Researcher: Which surface does this nanobody cover on the target, a GIY-YIG nuclease family protein from Bacteroidota?

The target sequence is MPELFYIYVLESLSSNKRYVGMTIDINRRLKEHNAGKSKFTNAFKPWKIIYSETANSRKSARGREKYLKSAAGRRFLKNIFSLND

The starting nanobody is QVQLQESGGGLVQAGSSLRLACAATGSTSNIKKMGWYRQAPGKQRGMVAIITSRGGTKYADSVKGRFTISRDNAKNTVYLQMNSLKPEDTATYYCHAREVRYLNGYEYSIYYWGQGTQVTVSS

Computed backbone of the complex, before any changes:
Amino acid sequence: MPELFYIYVLESLSSNKRYVGMTIDINRRLKEHNAGKSKFTNAFKPWKIIYSETANSRKSARGREKYLKSAAGRRFLKNIFSLND
Amino acid sequence: QVQLQESGGGLVQAGSSLRLACAATGSTSNIKKMGWYRQAPGKQRGMVAIITSRGGTKYADSVKGRFTISRDNAKNTVYLQMNSLKPEDTATYYCHAREVRYLNGYEYSIYYWGQGTQVTVSS
């Protein structure tokens, strides 16, 4: 019964802006972003999830969030996306 | 949610074989792809082998002909048979799964990663 954390990457449908966040409820959080309930993401709504992963603790999730915001994380994502075709 | 548990790693001599297993537990009905990635020190995590829910497979060029991925749907388990192991196969091997979910008609993916199992191949 450990609480599951989602680390997610959004891409704006109206621009190529990306946003990295974490949440315990990914469906609600995406709805919030697209309803304009977050100041930082409202300007570029609507958004879609382009990547997400899970972690079993808040500490681990924050580490992954920081990684996915980094240059190394961007290279990791590029590699993952090249295999999805 | 889905949890992945790897097993089967170890230390072996070049030319040996190992078989890795990855058991998926939890809500596994929408897993569309499972597979294995590996990471050696100083390198990026890279694809080794992937198997889709329809049985399609894909391999990295460096392992073709030596590694075989297979799936036991009844056990929600994916296997990697690694034959003719070489020192350059030394890495941490991660089980990987892609779950597809839907929200208000939009499709998105959740990626799961195992904790990793070490494979060390000595010359």

Modeller: It covers the edge of a sheet and the helices beside it. The binder's CDR3 runs along the target strand around Ser52, while its framework meets a helix bearing Phe76, Ile80 and Leu83. Numbering is sequential along each chain, not an antibody scheme. All structures and binding effects here are computed, not measured.

Researcher: Each round alters the reference, meaning the best binder so far. What do Arg98→His and Tyr111→Asp do in CDR3?

Modeller: The pair comes out behind in the prediction, with no reliable pose. Arg98 only grazes target Asn84, whereas Tyr111 lies against target Tyr51 and Ile80, hydrogen-bonds to Asn84 and pairs backbones with Ser52. Trading that ring for a small acid is the likelier cause.

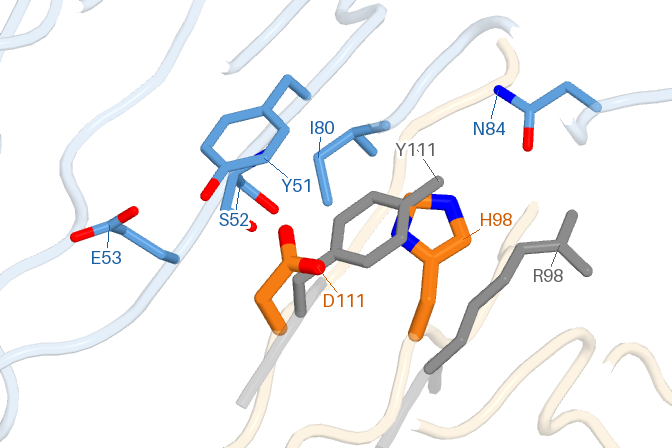
Tyr111→Asp and Arg98→His near target Tyr51, Ile80 and Asn84, with old side chains gray, new ones orange and target residues blue. Dashes in these pictures mark polar contacts in a single prediction; the text follows the consensus of the predictions, so the two can differ.

Researcher: What about Asn104→Asp with Ile110→Leu?

Modeller: They come out ahead in the prediction and become the reference. Ile110 meets only target Tyr6; leucine, branching farther from the backbone, also reaches Ser52, Glu53 and Thr54. Asp104 just brushes target Lys31, so the broader packing seems the better explanation.

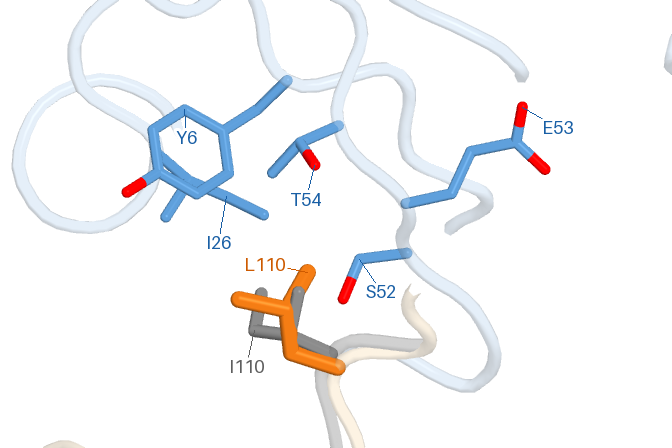
Ile110→Leu beside target Tyr6, Ser52, Glu53 and Thr54.

Researcher: And Lys32→Arg, in CDR1?

Modeller: It comes out level in the prediction and is not kept. Neither positive side chain makes lasting contact with the target.

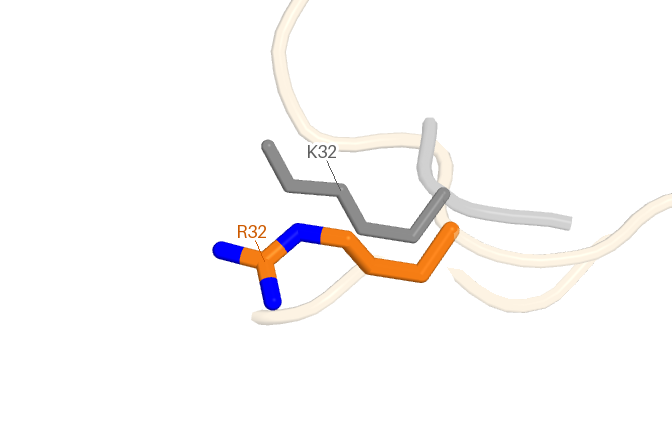
Lys32→Arg, with no target residue near enough to draw.

Researcher: Next door, what does Lys33→Gly do?

Modeller: This one comes out ahead in the prediction and is carried forward. It gives up lysine's hydrogen bonds to target Asn84 and the Leu83 backbone, and binder Arg101 and Tyr106 lose contacts too. However, binder Tyr111 gains backbone pairing with target Thr54, Tyr112 meets that same residue, and Trp113 reaches target Glu53. Removing the long side chain may let the binder settle along the strand.

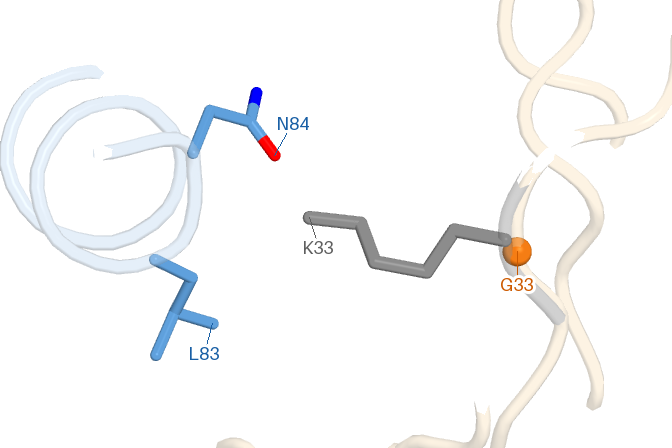
Lys33→Gly near target Leu83 and Asn84.

Researcher: How do Glu99→Gln and Leu103→Ile fare?

Modeller: In the prediction they come out behind. Position 99 stays off the target, and either side chain at 103 rests against target Asn27 and Leu30. Yet hydrogen bonds vanish between binder Tyr108 and target Asn27, and between binder Tyr111 and target Thr54. Either substitution might be nudging the loop.

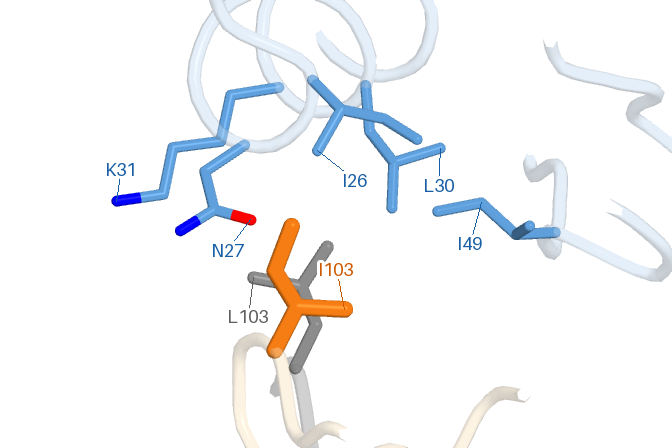
Leu103→Ile beside target Asn27, Leu30 and Lys31.

Researcher: Suppose we take Tyr106→Pro with Leu110→Ala?

Modeller: That comes out far behind in the prediction. Alanine merely skims target Ser52, leaving leucine's patch uncovered, and binder Ser109 loses a hydrogen bond to Ser52. Position 106 has no stable contact either way, though proline could distort the loop. New contacts from binder Gln1 and Arg98 apparently cannot compensate.

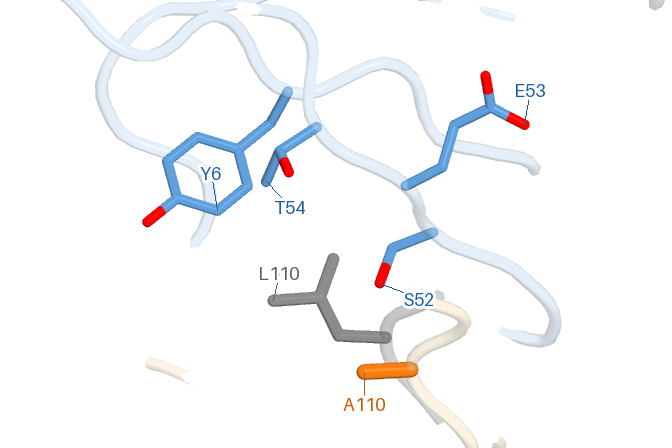
Leu110→Ala against target Tyr6, Ser52, Glu53 and Thr54.

Researcher: What happens with Asp104→Asn and Ser109→Thr?

Modeller: The prediction has them coming out far behind. Position 104 grazes target Lys31 as before. Thr109 keeps a hydrogen bond to target Ser52 but loses serine's backbone-to-backbone pairing with it. Its added methyl may crowd the junction between the strands.

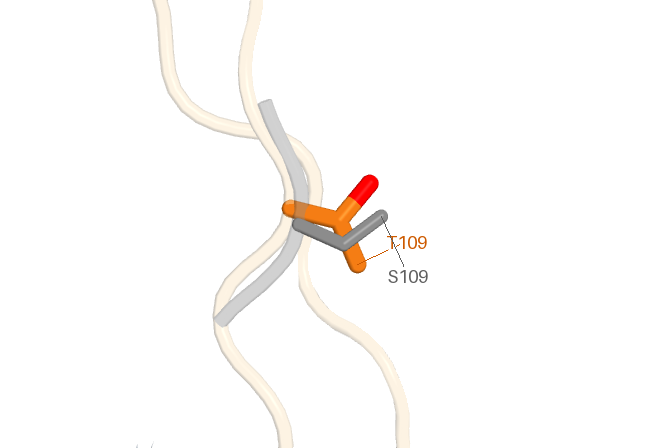
Ser109→Thr, shown without target residues because none is close enough.

Researcher: And Arg101→Tyr alone?

Modeller: It comes out far behind in the prediction. Arginine only brushes target Tyr6 and Ile26, and tyrosine holds neither. Further along, binder Tyr108 loses its bond to target Asn27, while binder Leu110 and Tyr111 let go of target Thr54. Arg101 may support the loop's shape, since its own contacts explain little.

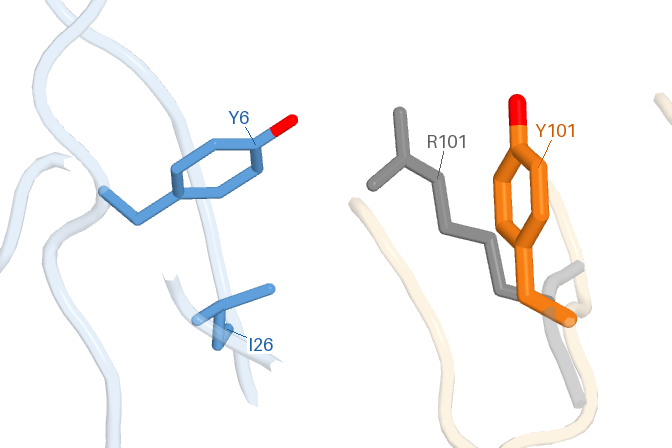
Arg101→Tyr near target Tyr6 and Ile26.

Researcher: What does Tyr111→Pro do?

Modeller: The variant comes out far behind in the prediction and finds no dependable placement. Proline lacks both the aromatic ring that covers target Tyr51 and Ile80 and the backbone NH used in strand pairing, so it probably undermines both attachments.

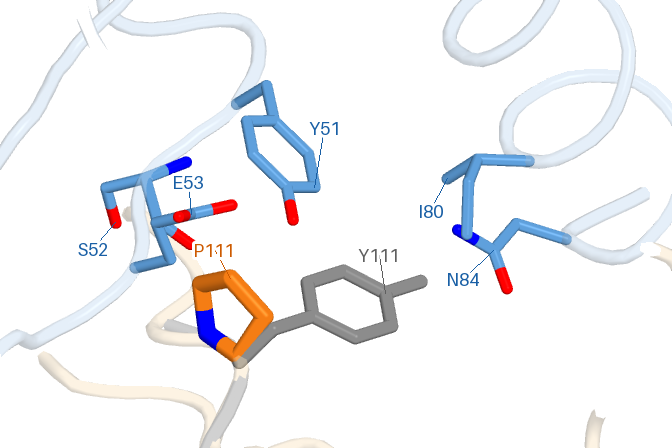
Tyr111→Pro laid onto the earlier pose, near target Tyr51, Ser52 and Ile80.

Researcher: How about Arg101→Asp with Tyr108→Pro?

Modeller: Together they come out far behind in the prediction, and the pose is uncertain. Tyr108's hydrogen bond to target Asn27 and its packing against Ile49 are at stake. Proline could kink this stretch, but reversing the charge at 101 could also contribute.

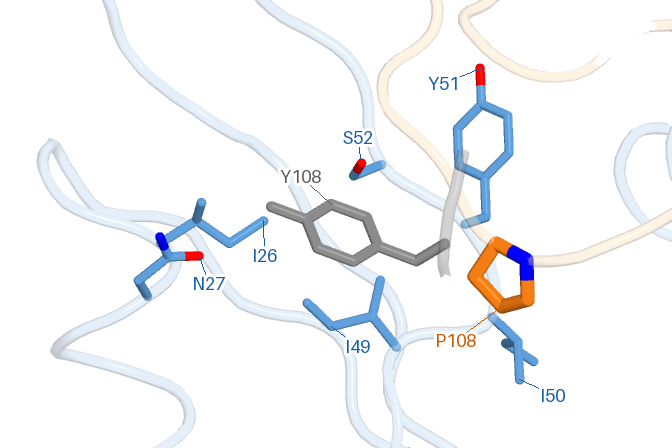
Tyr108→Pro overlaid on the earlier pose, near target Ile26, Asn27 and Ile49.

Researcher: And Tyr111→Thr?

Modeller: Threonine comes out far behind in the prediction, without a trustworthy pose. It has a backbone NH and a hydroxyl, so those alone are insufficient. It is presumably too short to fill the space by target Tyr51 and Ile80.

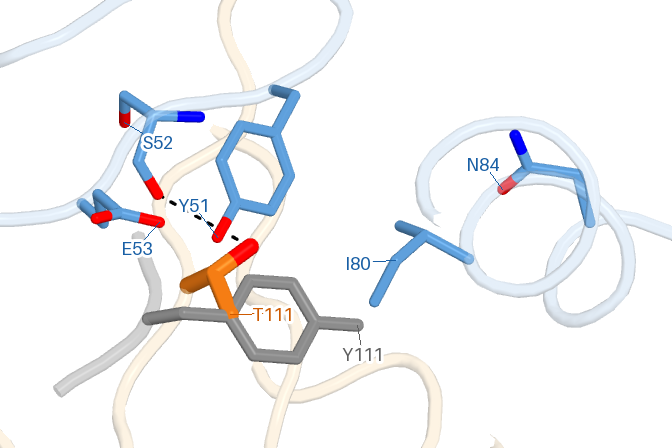
Tyr111→Thr near target Tyr51, Ile80 and Asn84.

Researcher: What of Tyr106→Asn with Leu110→Ile?

Modeller: These come out behind in the prediction. Position 106 stays clear of the target, while isoleucine again meets only target Tyr6, giving up Ser52, Glu53 and Thr54. That fits a preference for leucine, although Asn106 could share responsibility.

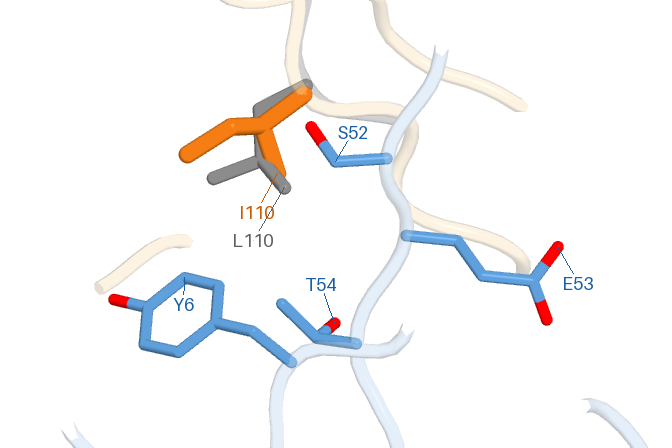
Leu110→Ile beside target Tyr6, Ser52, Glu53 and Thr54.

Researcher: Where do Arg98→Gly and Tyr108→Glu land?

Modeller: They come out far behind in the prediction, with no convincing arrangement of the complex. Glutamate would put a charge where the ring meets hydrophobic target Ile49. Glycine removes only a light touch on target Asn84 but might loosen CDR3, so the cause remains open.

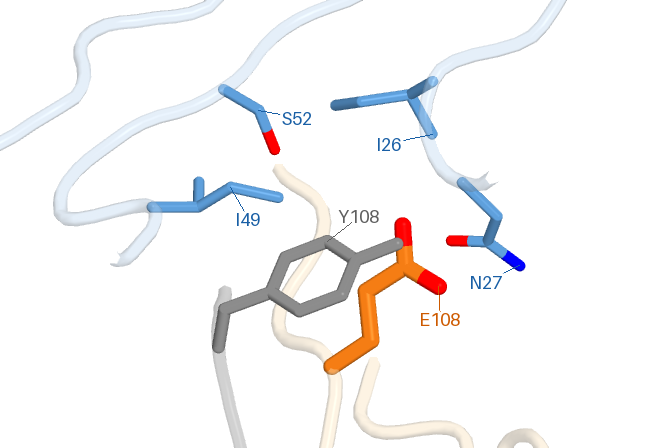
Tyr108→Glu placed on the earlier pose, near target Ile26, Asn27 and Ile49.

Researcher: What about Ile50→Thr in CDR2, with Tyr108→Leu?

Modeller: This pair comes out ahead in the prediction and becomes the reference. Leu108 forgoes the hydrogen bond to target Asn27 but nestles among Ile26, Leu30 and Ile49, a hydrophobic cluster that plausibly suits it. Thr50 keeps isoleucine's contact with target Leu83. Binder Lys58 gains a bond to the target Ser82 backbone, and binder Arg45 no longer sits near like-charged target Arg64, though binder Leu110 and Tyr111 release target Thr54. Neither substitution can take sole credit.

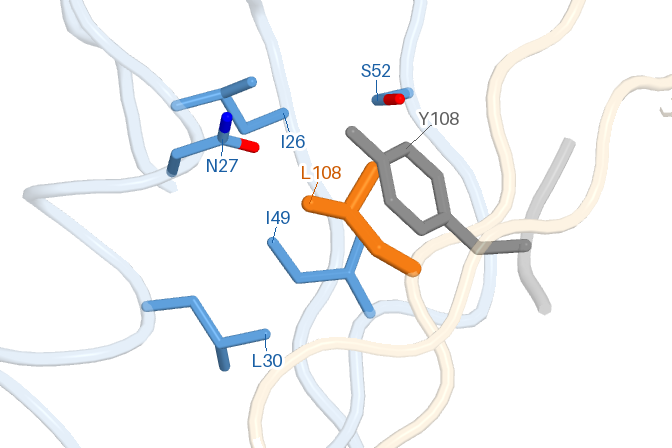
Tyr108→Leu among target Ile26, Asn27, Leu30 and Ile49.

Researcher: And Glu107→Ser with Tyr111→Phe?

Modeller: The combination comes out behind in the prediction. Phenylalanine preserves the ring packing and strand pairing but has no hydroxyl for target Asn84. Ser107 still pairs with the target Ile49 backbone but loses glutamate's contact with Lys48. Either loss could matter.

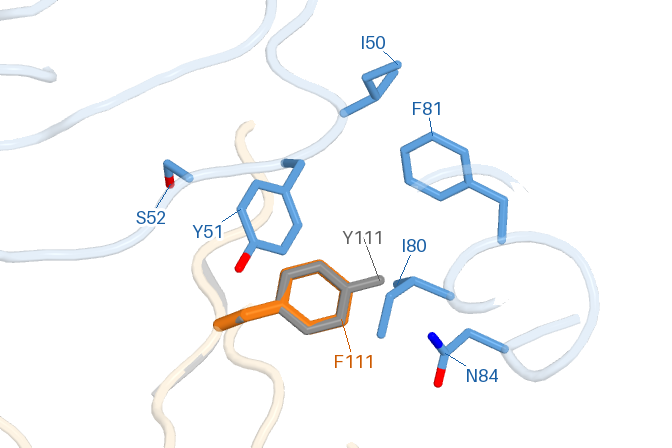
Tyr111→Phe beside target Tyr51, Ile80 and Asn84.

Researcher: What does Asp104→Asn do by itself?

Modeller: It comes out even in the prediction, so Asp104 stays. Both residues just skim target Lys31. The charge seems unimportant, which points toward Leu110 in the earlier gain and Thr109 in the earlier setback.

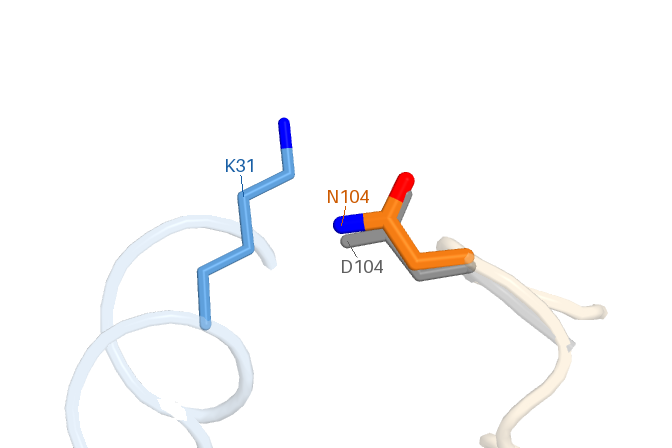
Asp104→Asn near target Lys31.

Researcher: How do Thr52→Glu, in CDR2, and Tyr111→Leu do?

Modeller: In the prediction they come out far behind, in a different pose. Binder Thr52 touches target Asp85, but glutamate does not, perhaps through repulsion. Leu111 pairs with target Ile50 instead of Ser52 and lies against Ile49 and Ile50, suggesting that the strand has slipped.

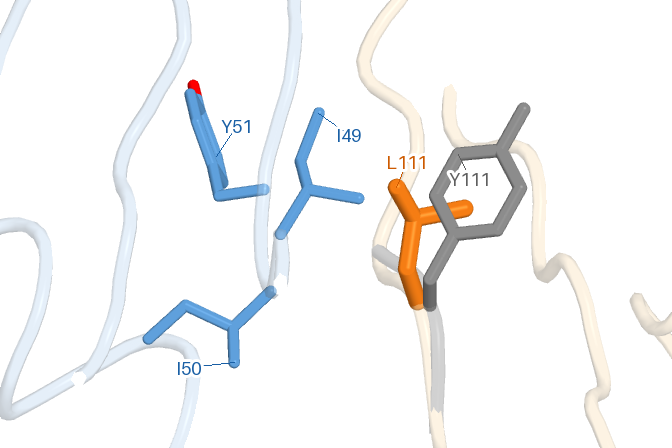
Tyr111→Leu with the old binder laid onto the new pose, near target Ile49, Ile50 and Tyr51.

Researcher: And Glu107→Trp?

Modeller: Tryptophan comes out far behind in the prediction. It only grazes target Ile49, losing the backbone pairing there and the contact with Lys48. Binder Tyr37, Thr50 and Lys58 also lose contacts along the target helix. Since serine keeps that pairing, bulk is the likely trouble.

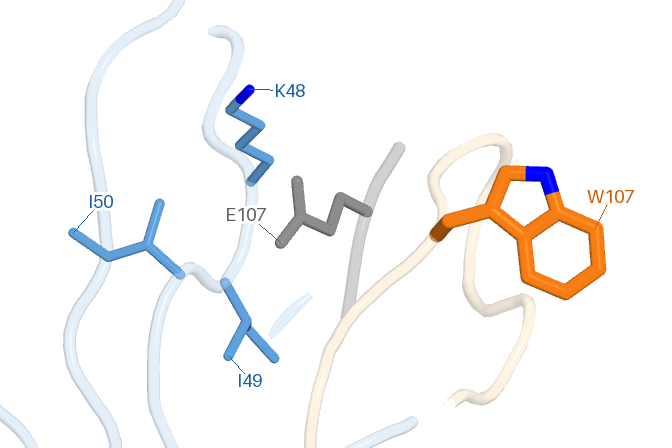
Glu107→Trp near target Lys48, Ile49 and Ile50.

Researcher: What about Tyr106→Trp with Tyr111→Leu?

Modeller: They come out far behind in the prediction, and no pose is reliable. In the reference, Tyr106 now rests against target Leu13 and Pro46, where tryptophan might fit poorly. Leu111 again removes the ring beside target Tyr51 and Ile80, the stronger suspect given the other substitutions there.

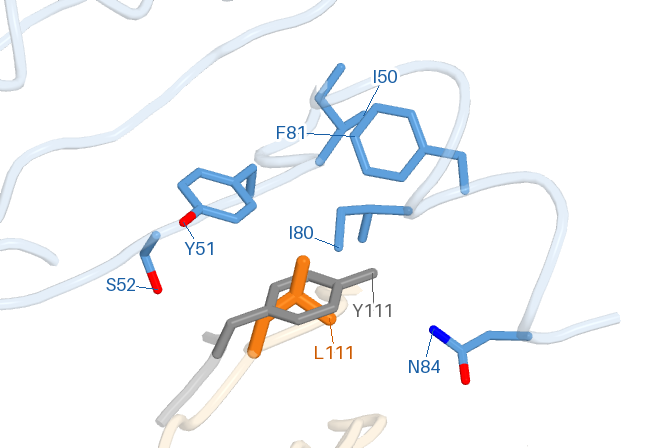
Tyr111→Leu near target Tyr51, Ile80 and Asn84.

Researcher: Which design is best overall?

Modeller: The one carrying Lys33→Gly, Ile50→Thr, Asn104→Asp, Tyr108→Leu and Ile110→Leu. It comes out far ahead of the start in the prediction, with a confidently modelled interface.

Its sequence is QVQLQESGGGLVQAGSSLRLACAATGSTSNIKGMGWYRQAPGKQRGMVATITSRGGTKYADSVKGRFTISRDNAKNTVYLQMNSLKPEDTATYYCHAREVRYLDGYELSLYYWGQGTQVTVSS

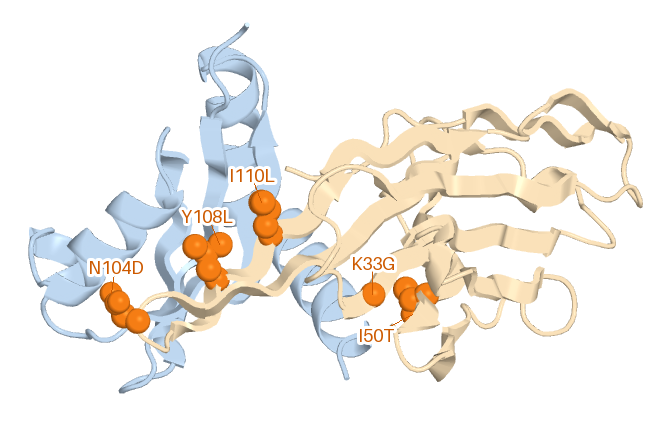
The final complex, target pale blue and binder pale orange, with side chains that differ from the start as orange spheres.

Researcher: So what does this target want from a binder?

Modeller: The predictions favor a CDR3 that pairs as a strand with target Ile49 and Ser52, through binder positions 107, 109 and 111. They prefer tyrosine at 111, its ring against target Tyr51 and Ile80 and its hydroxyl available to Asn84. Leucine suits 108, in the target's Ile26, Leu30 and Ile49 cluster, and 110, over target Tyr6, though both arrive in paired substitutions. Glu107 beside target Lys48, a small Ser109 and Arg101 are worth keeping.

On the target helix, binder Tyr37, Met47 and Trp113 supply hydrophobic cover for Phe76, Ile80 and Leu83. Glycine is favored over lysine at binder position 33, while the swaps at 32 and 104 matter little.

The predictions argue against proline in the pairing stretch, a non-aromatic residue at 111, bulk at 107 and probably branching at 109, charge at 108 or a short side chain at 110. A side-chain hydrogen bond can be worth surrendering when the strand stays paired and the packing improves.